Interviewer: The target is the inhibitor of trypsin and Hageman factor, with this sequence: MTTCPDGKSSWPELVGVHGEAAAAIIERENLNVKAGVVKEGTLVTTDFRCDRVRVWVDSYGIVSMAPKIG

The starting nanobody, numbered sequentially along its chain, is: QVQLQESGGGLVQAGGSLRLSCAASGRTFSIITMGWFRQAPGKEREFVAAILKYSGRTKYVDSVKGRFTISRDNSKNTVYLEMNSLKPEDTAVYYCGAETEENFGGNFEESVDYWGQGTQVTVSS

Folding the sequences together gives this model.
């Protein structure tokens, strides 16, 4: 079980929001994370990080799955 | 596929000011964080300042807090480093760095994917 610092770790309410706005909201709500907009299909690393939130967006730039720490 | 171009370096007297610019081009949509590093002769490159693209949150090395300010203009894909109250120990080549969507997190200095060529800052006493 990965032990991350306390704080908000998931943002299901941001599905359907424009990705850049979602990333800014995430970083405002949890000062211990860095959020990044990632286009669907991008090859990314398979590690887990407590300080990272990937904000997956569709071809329109809209958040397509609930952002979470990982 | 991101190119970074620094400008604004030069020679300045102690107590003076300089403003560095770093313009990004190419796949700039992929940028997550931009920031500044510096390397003095015979020393390792050290982190100076970073700014998050989306929130604008900033981080500084302790030795420059209160003297240096990082800022951004996302419409120009450019970050700036305002350097005030310069000291001889600030003398270094200053490098712009960028972290992108493919791999990010952790310390910015460990995640930089793209570097500029550097701009010299020399602070005389």
């Amino acid at each position: 079980m990965t032990t991350c610092p306390d704080g908000k770790s998931s943002w299901p309410e941001l599905v359907g929001v424009h990705g850049e706005a979602a990333a800014a909201i995430i970083e405002r709500e949890n000062l211990n994370v860095k959020a990044g907009v990632v286009k669907e299909g991008t090859l990314v690393t398979t590690d887990f990080r407590c300080d990272r939130v990937r904000v997956w967006v569709d071809s329109y730039g809209i958040v397509s799955m609930a952002p979470k720490i990982g | 596929q991101v190119q970074l171009q620094e400008s604004g370096g030069g020679l300045v007297q102690a107590g003076g000011s300089l403003r560095l610019s770093c313009a990004a081009s190419g796949r700039t949509f992929s940028i997550i964080t931009m920031g500044w590093f510096r390397q003095a002769p015979g020393k390792e490159r050290e982190f100076v300042a970073a700014i998050l693209k989306y929130s604008g949150r900033t981080k500084y090395v302790d030795s420059v807090k209160g003297r240096f300010t990082i800022s951004r203009d996302n419409s120009k894909n450019t970050v700036y480093l305002e350097m005030n109250s310069l000291k001889p120990e600030d003398t270094a080549v200053y490098y712009c760095g960028a972290e992108t969507e493919e791999n990010f997190g952790g310390n910015f200095e460990e995640s930089v994917d793209y570097w500029g060529q550097g701009t010299q800052v020399t602070v005389s006493s």

Designer: All the structures and binding changes here are computed predictions, not experimental observations.

Interviewer: The first round is F104T. In the binder's CDR3, F104 packs against the target's strand residues K34, A35, G36, R52 and R54, and its backbone hydrogen-bonds to R52. Is the variant worth pursuing?

Designer: No, it is predicted to bind worse, and its position on the target is uncertain. Threonine is probably too small to cover the surface the ring covers. The starting design remains the parent, our best so far.

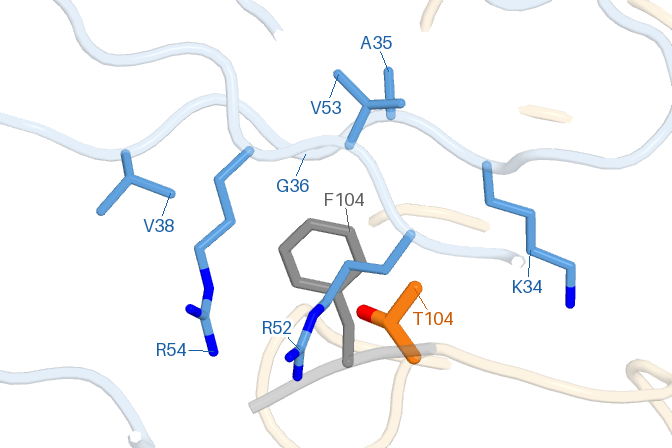
F104T near target K34, G36, R52 and R54, with the old side chain gray, the new one orange and target residues blue. Dashes in these pictures mark polar contacts in a single prediction; the discussion ignores those that don't recur across predictions.

Interviewer: Is F104E, replacing the same ring, likely to make the binder stickier?

Designer: No, likely far less sticky, with no reliable binding pose. Despite the target's nearby arginines, a negative charge seems a poor substitute for flat, hydrophobic packing.

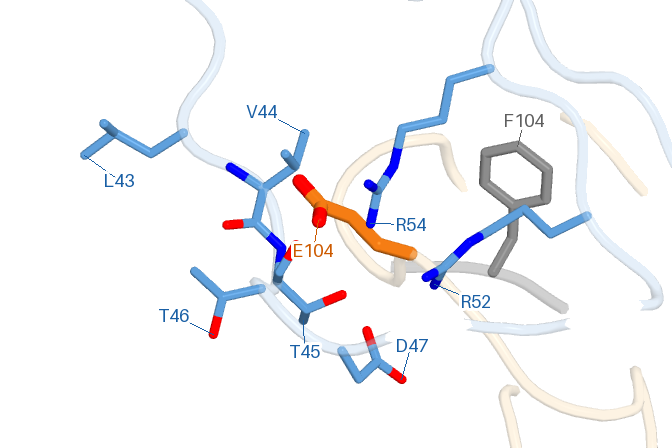
F104E laid onto the parent's pose, near target T45, R52 and R54.

Interviewer: Next door, N103 rests against T45 in a target loop. What's the likely effect of N103Y?

Designer: Likely a large loss in binding. The model cannot place this variant with confidence, so I can only suggest that tyrosine is too bulky here.

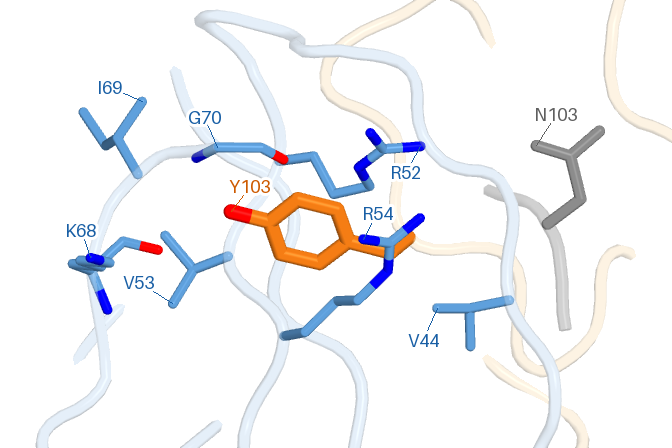
N103Y laid onto the parent's pose, near target V44, R52 and R54.

Interviewer: In CDR2, R57 hydrogen-bonds to the target's backbone at E27, L31 and V33, and packs against L31. Is R57E worth pursuing?

Designer: No, predicted binding is far worse, and no dependable pose emerges. Arginine can donate hydrogen bonds to backbone carbonyls. Glutamate cannot, and its charge may also repel the target's E27.

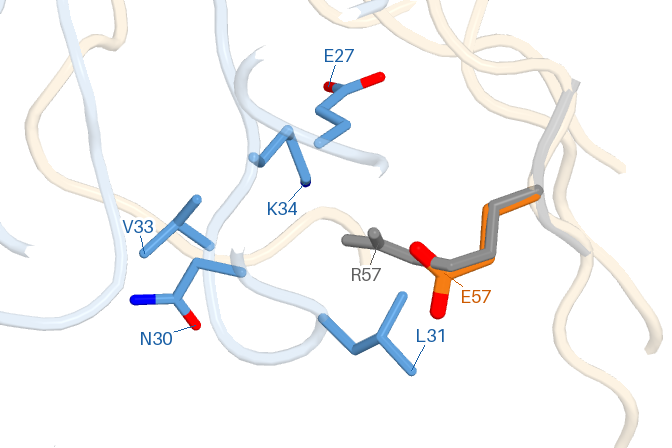
R57E laid onto the parent's pose, near target E27, L31 and V33.

Interviewer: S55, also in CDR2, sits against E27 on the target's helix, hydrogen-bonding through both side chain and backbone. Would S55A be stickier?

Designer: No, likely much less sticky, and the pose is unresolved. Alanine lacks only the hydroxyl, which suggests that its bond to E27 matters greatly.

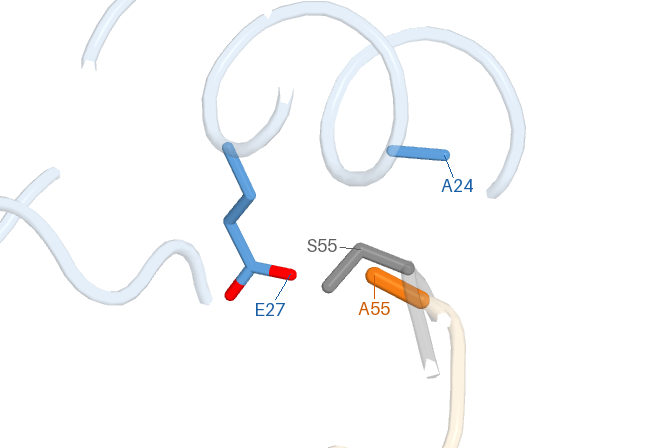
S55A laid onto the parent's pose, near target A24 and E27.

Interviewer: L52 in CDR2 packs against the target's E27 and K34. What should we expect from L52Y?

Designer: A large predicted gain, making this the new parent. Tyrosine touches the same residues, perhaps fitting their long side chains better with its broad ring. Elsewhere, the binder's T33 gains a hydrogen bond to K34, E101 gains one to the backbone of target K39, and Y54 reaches target G36. The benefit may partly come from that wider settling.

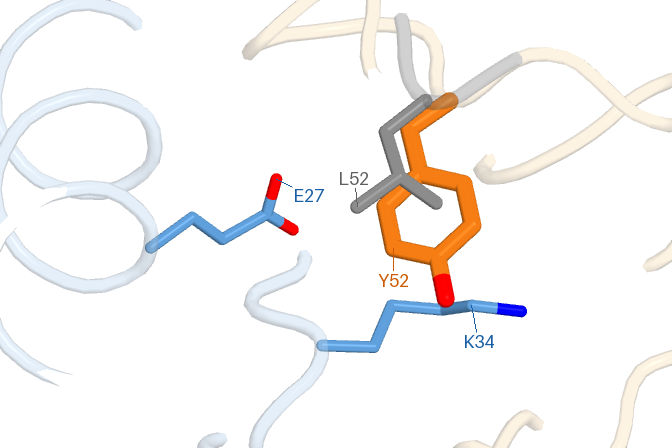
L52Y beside target E27 and K34.

Interviewer: Back to N103, which still leans on target T45. Is N103S worth pursuing?

Designer: No, it is expected to bind worse. Serine hardly reaches T45. With tyrosine also losing, asparagine seems about the size this spot accommodates.

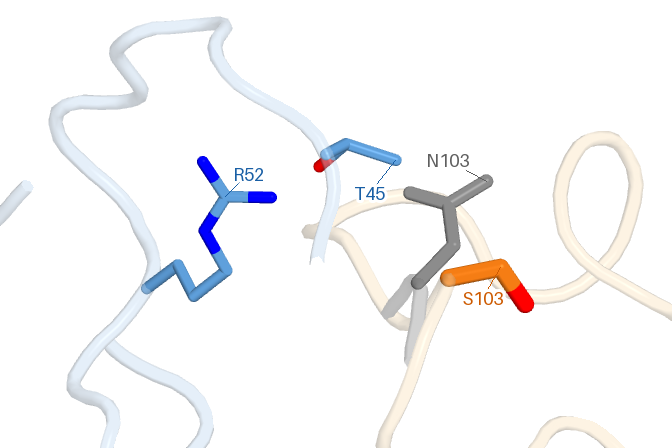
N103S near target T45 and R52.

Interviewer: G105 in CDR3 makes a backbone hydrogen bond to target K34. Is G105S likely to be stickier?

Designer: Yes, likely stickier, and it joins Y52 in the parent. Serine keeps that bond and adds packing against R49 in a target loop. That small extra contact plausibly explains the gain.

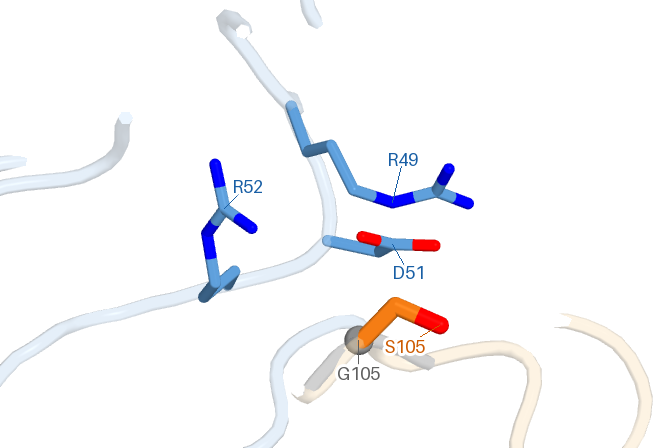
G105S near target R49, D51 and R52.

Interviewer: In this parent, F104 keeps its earlier contacts and also touches target V53. What's the likely effect of F104D?

Designer: Likely a large loss, without a trustworthy pose. As with glutamate, the charge apparently cannot make up for the missing ring.

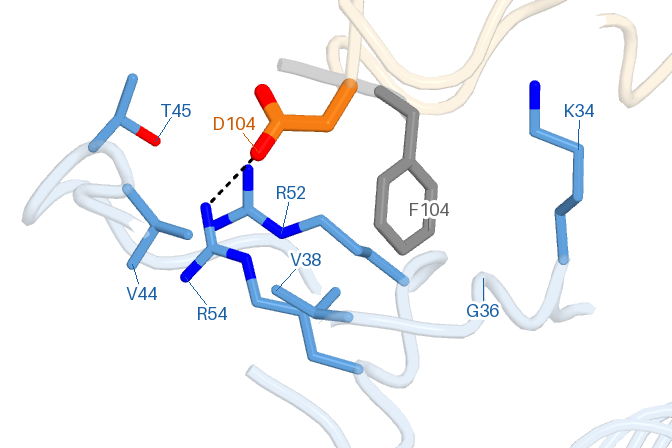
F104D near target K34, G36, R52 and R54.

Interviewer: S105 now packs against target R49 and bonds to K34 through its backbone. Is S105W worth pursuing?

Designer: No, the prediction is weaker binding. Tryptophan keeps both contacts, but the binder's E110 loses its salt bridge to R49. The large ring may disturb that pairing, so S105 stays.

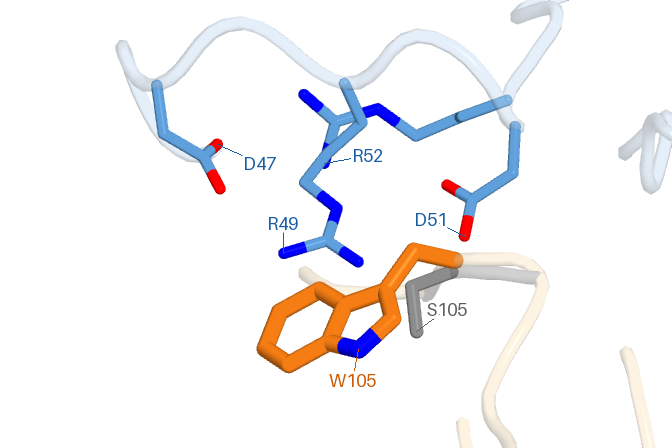
S105W near target D47, R49, D51 and R52.

Interviewer: Y52 lies against target E27 and K34. Would Y52D make the binder stickier?

Designer: No, likely far less sticky. Aspartate forms a salt bridge with K34 but sits close to the like-charged E27. The binder's R57 gains packing and a salt bridge with E27, while I32 loses contact with K34 and E102 with target T42. Repulsion and lost packing probably outweigh the new charge pairs.

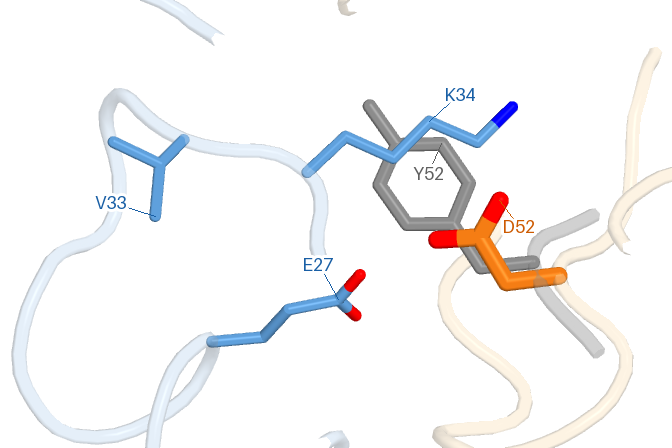
Y52D near target E27, V33 and K34.

Interviewer: What about S105P, replacing the serine that contacts target R49 and K34?

Designer: Likely a large loss in binding, and the model finds no convincing pose. Proline restricts the backbone and has no amide hydrogen to donate, either of which could upset this stretch of CDR3.

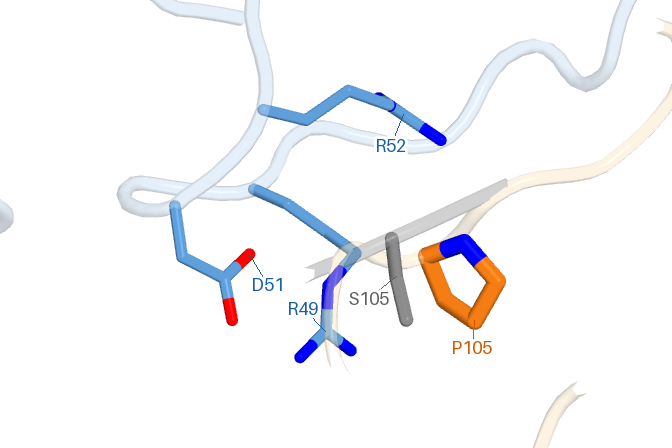
S105P near target R49, D51 and R52.

Interviewer: F104 spans the target strands at K34 to G36 and R52 to R54. Is F104W worth pursuing?

Designer: No, it is predicted to bind far worse. Tryptophan keeps the backbone bond to R52 and much of the packing, reaching V38 but losing A35 and V53. Those shifts don't fully explain so large a drop, but the site seems to favor phenylalanine's particular shape over aromatic character alone.

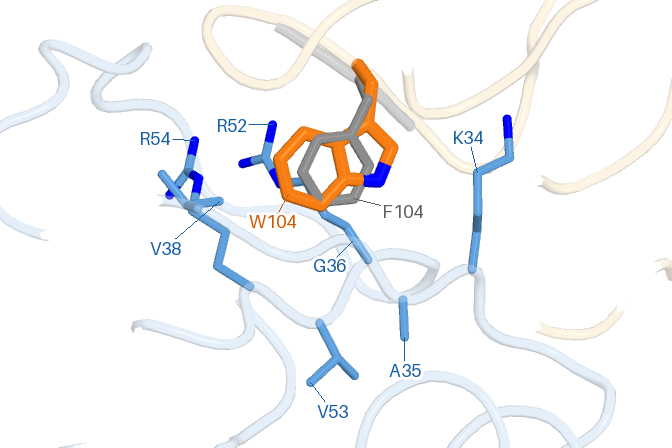
F104W among target K34, A35, G36, V38, R52, V53 and R54.

Interviewer: N107 in CDR3 only grazes target R49 and D51. Is N107E likely to be stickier?

Designer: No, likely about the same, so the parent keeps N107. Glutamate lands near the like-charged D51 with little apparent cost, perhaps because this position is peripheral.

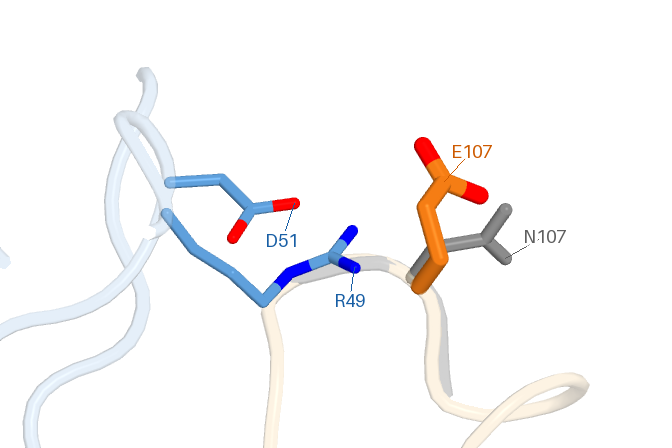
N107E near target R49 and D51.

Interviewer: In CDR1, I32 packs against the target's K34 and G36. What's the likely effect of I32E?

Designer: Likely a gain, and E32 is carried forward with Y52 and S105. Glutamate still touches G36, forms a salt bridge with K34 and hydrogen-bonds to the backbone of target V37. In CDR2, Y54 gains packing on target A24, S55 a backbone bond to E27, and R57 packing on E27. Meanwhile, K34 loses its hydrogen bonds with the binder's T33 and S105 and its salt bridge with E99. The trade seems favorable, perhaps because E32 satisfies both a charge and the strand's backbone.

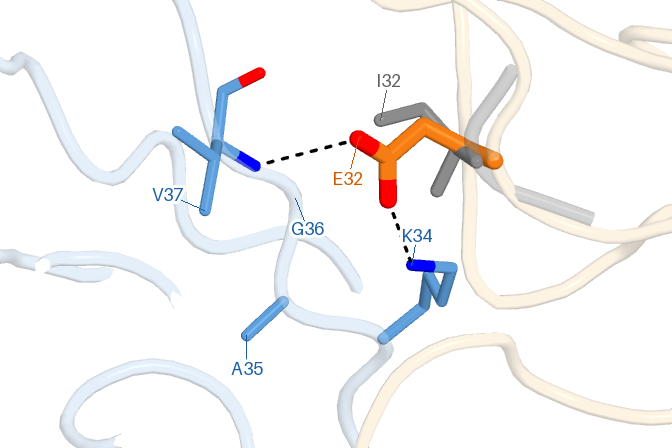
I32E along target K34, A35, G36 and V37.

Interviewer: That leaves S105 just packing against target R49. Is the reversion S105G worth pursuing?

Designer: No, modelled binding is worse. Glycine only brushes the target's K34, R49, D51 and R52. This supports the idea that serine's small side chain helps by reaching R49.

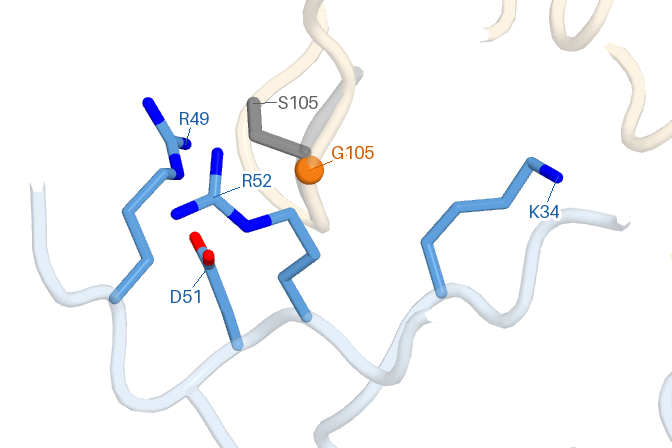
S105G near target K34, R49, D51 and R52.

Interviewer: S55 packs against target E27 and hydrogen-bonds to it through side chain and backbone. Would S55R be stickier?

Designer: No, likely far less sticky, with the pose in doubt. Arginine complements E27's charge but may be too long to fit against the helix. Together with the alanine result, this points to a need for a small hydrogen-bond donor.

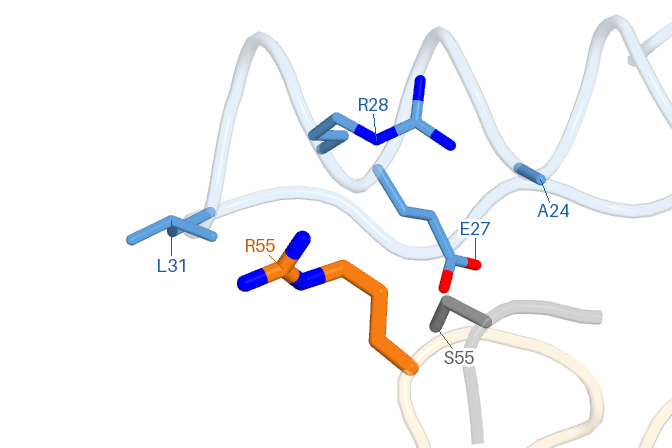
S55R near target A24, E27, R28 and L31.

Interviewer: G106 in CDR3 hydrogen-bonds through its backbone to target D51, including a backbone-to-backbone bond. What's the likely effect of G106S?

Designer: Likely a loss, so G106 stays. Serine packs against D51 and adds a side-chain hydrogen bond while keeping some backbone bonding, but the backbone-to-backbone link disappears. Glycine's flexibility may be what permits that close approach.

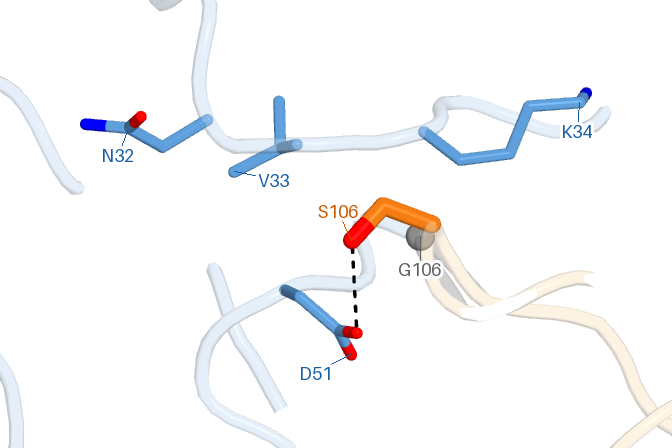
G106S near target K34 and D51.

Interviewer: Which design comes out best overall?

Designer: The one combining L52Y, G105S and I32E. It is predicted to bind far better than the start, with a confidently modelled interface. Its sequence is: QVQLQESGGGLVQAGGSLRLSCAASGRTFSIETMGWFRQAPGKEREFVAAIYKYSGRTKYVDSVKGRFTISRDNSKNTVYLEMNSLKPEDTAVYYCGAETEENFSGNFEESVDYWGQGTQVTVSS

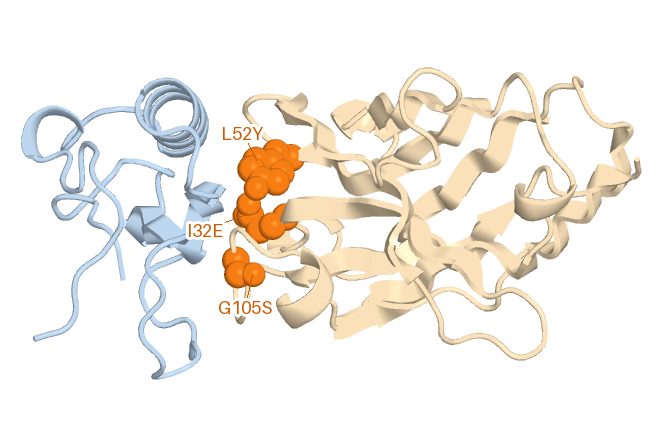
The final complex, with the target pale blue, the binder pale orange and the side chains that differ from the start as orange spheres.

Interviewer: So what does this target want from a binder?

Designer: The predictions favor phenylalanine at binder position 104, lying across the target strands around G36 and R52. The smaller, acidic and larger replacements tried all lose. Around it, they favor asparagine at 103 against target T45, serine at 105 against R49, and glycine at 106 for backbone pairing with D51.

Around the target's E27, they favor hydrogen-bond donors of suitable size: the binder's short S55, and its long R57, which reaches the target's backbone. Tyrosine at 52 packs against both E27 and K34, while glutamate at 32 pairs with K34 and the backbone of V37.

They disfavor acids at binder positions 52 and 57, alanine or arginine at 55, bulky rings at 103 and 105, and proline at 105. An opposite charge nearby on the target is not enough: the side chain also seems to need to fit without sacrificing important packing or backbone bonds.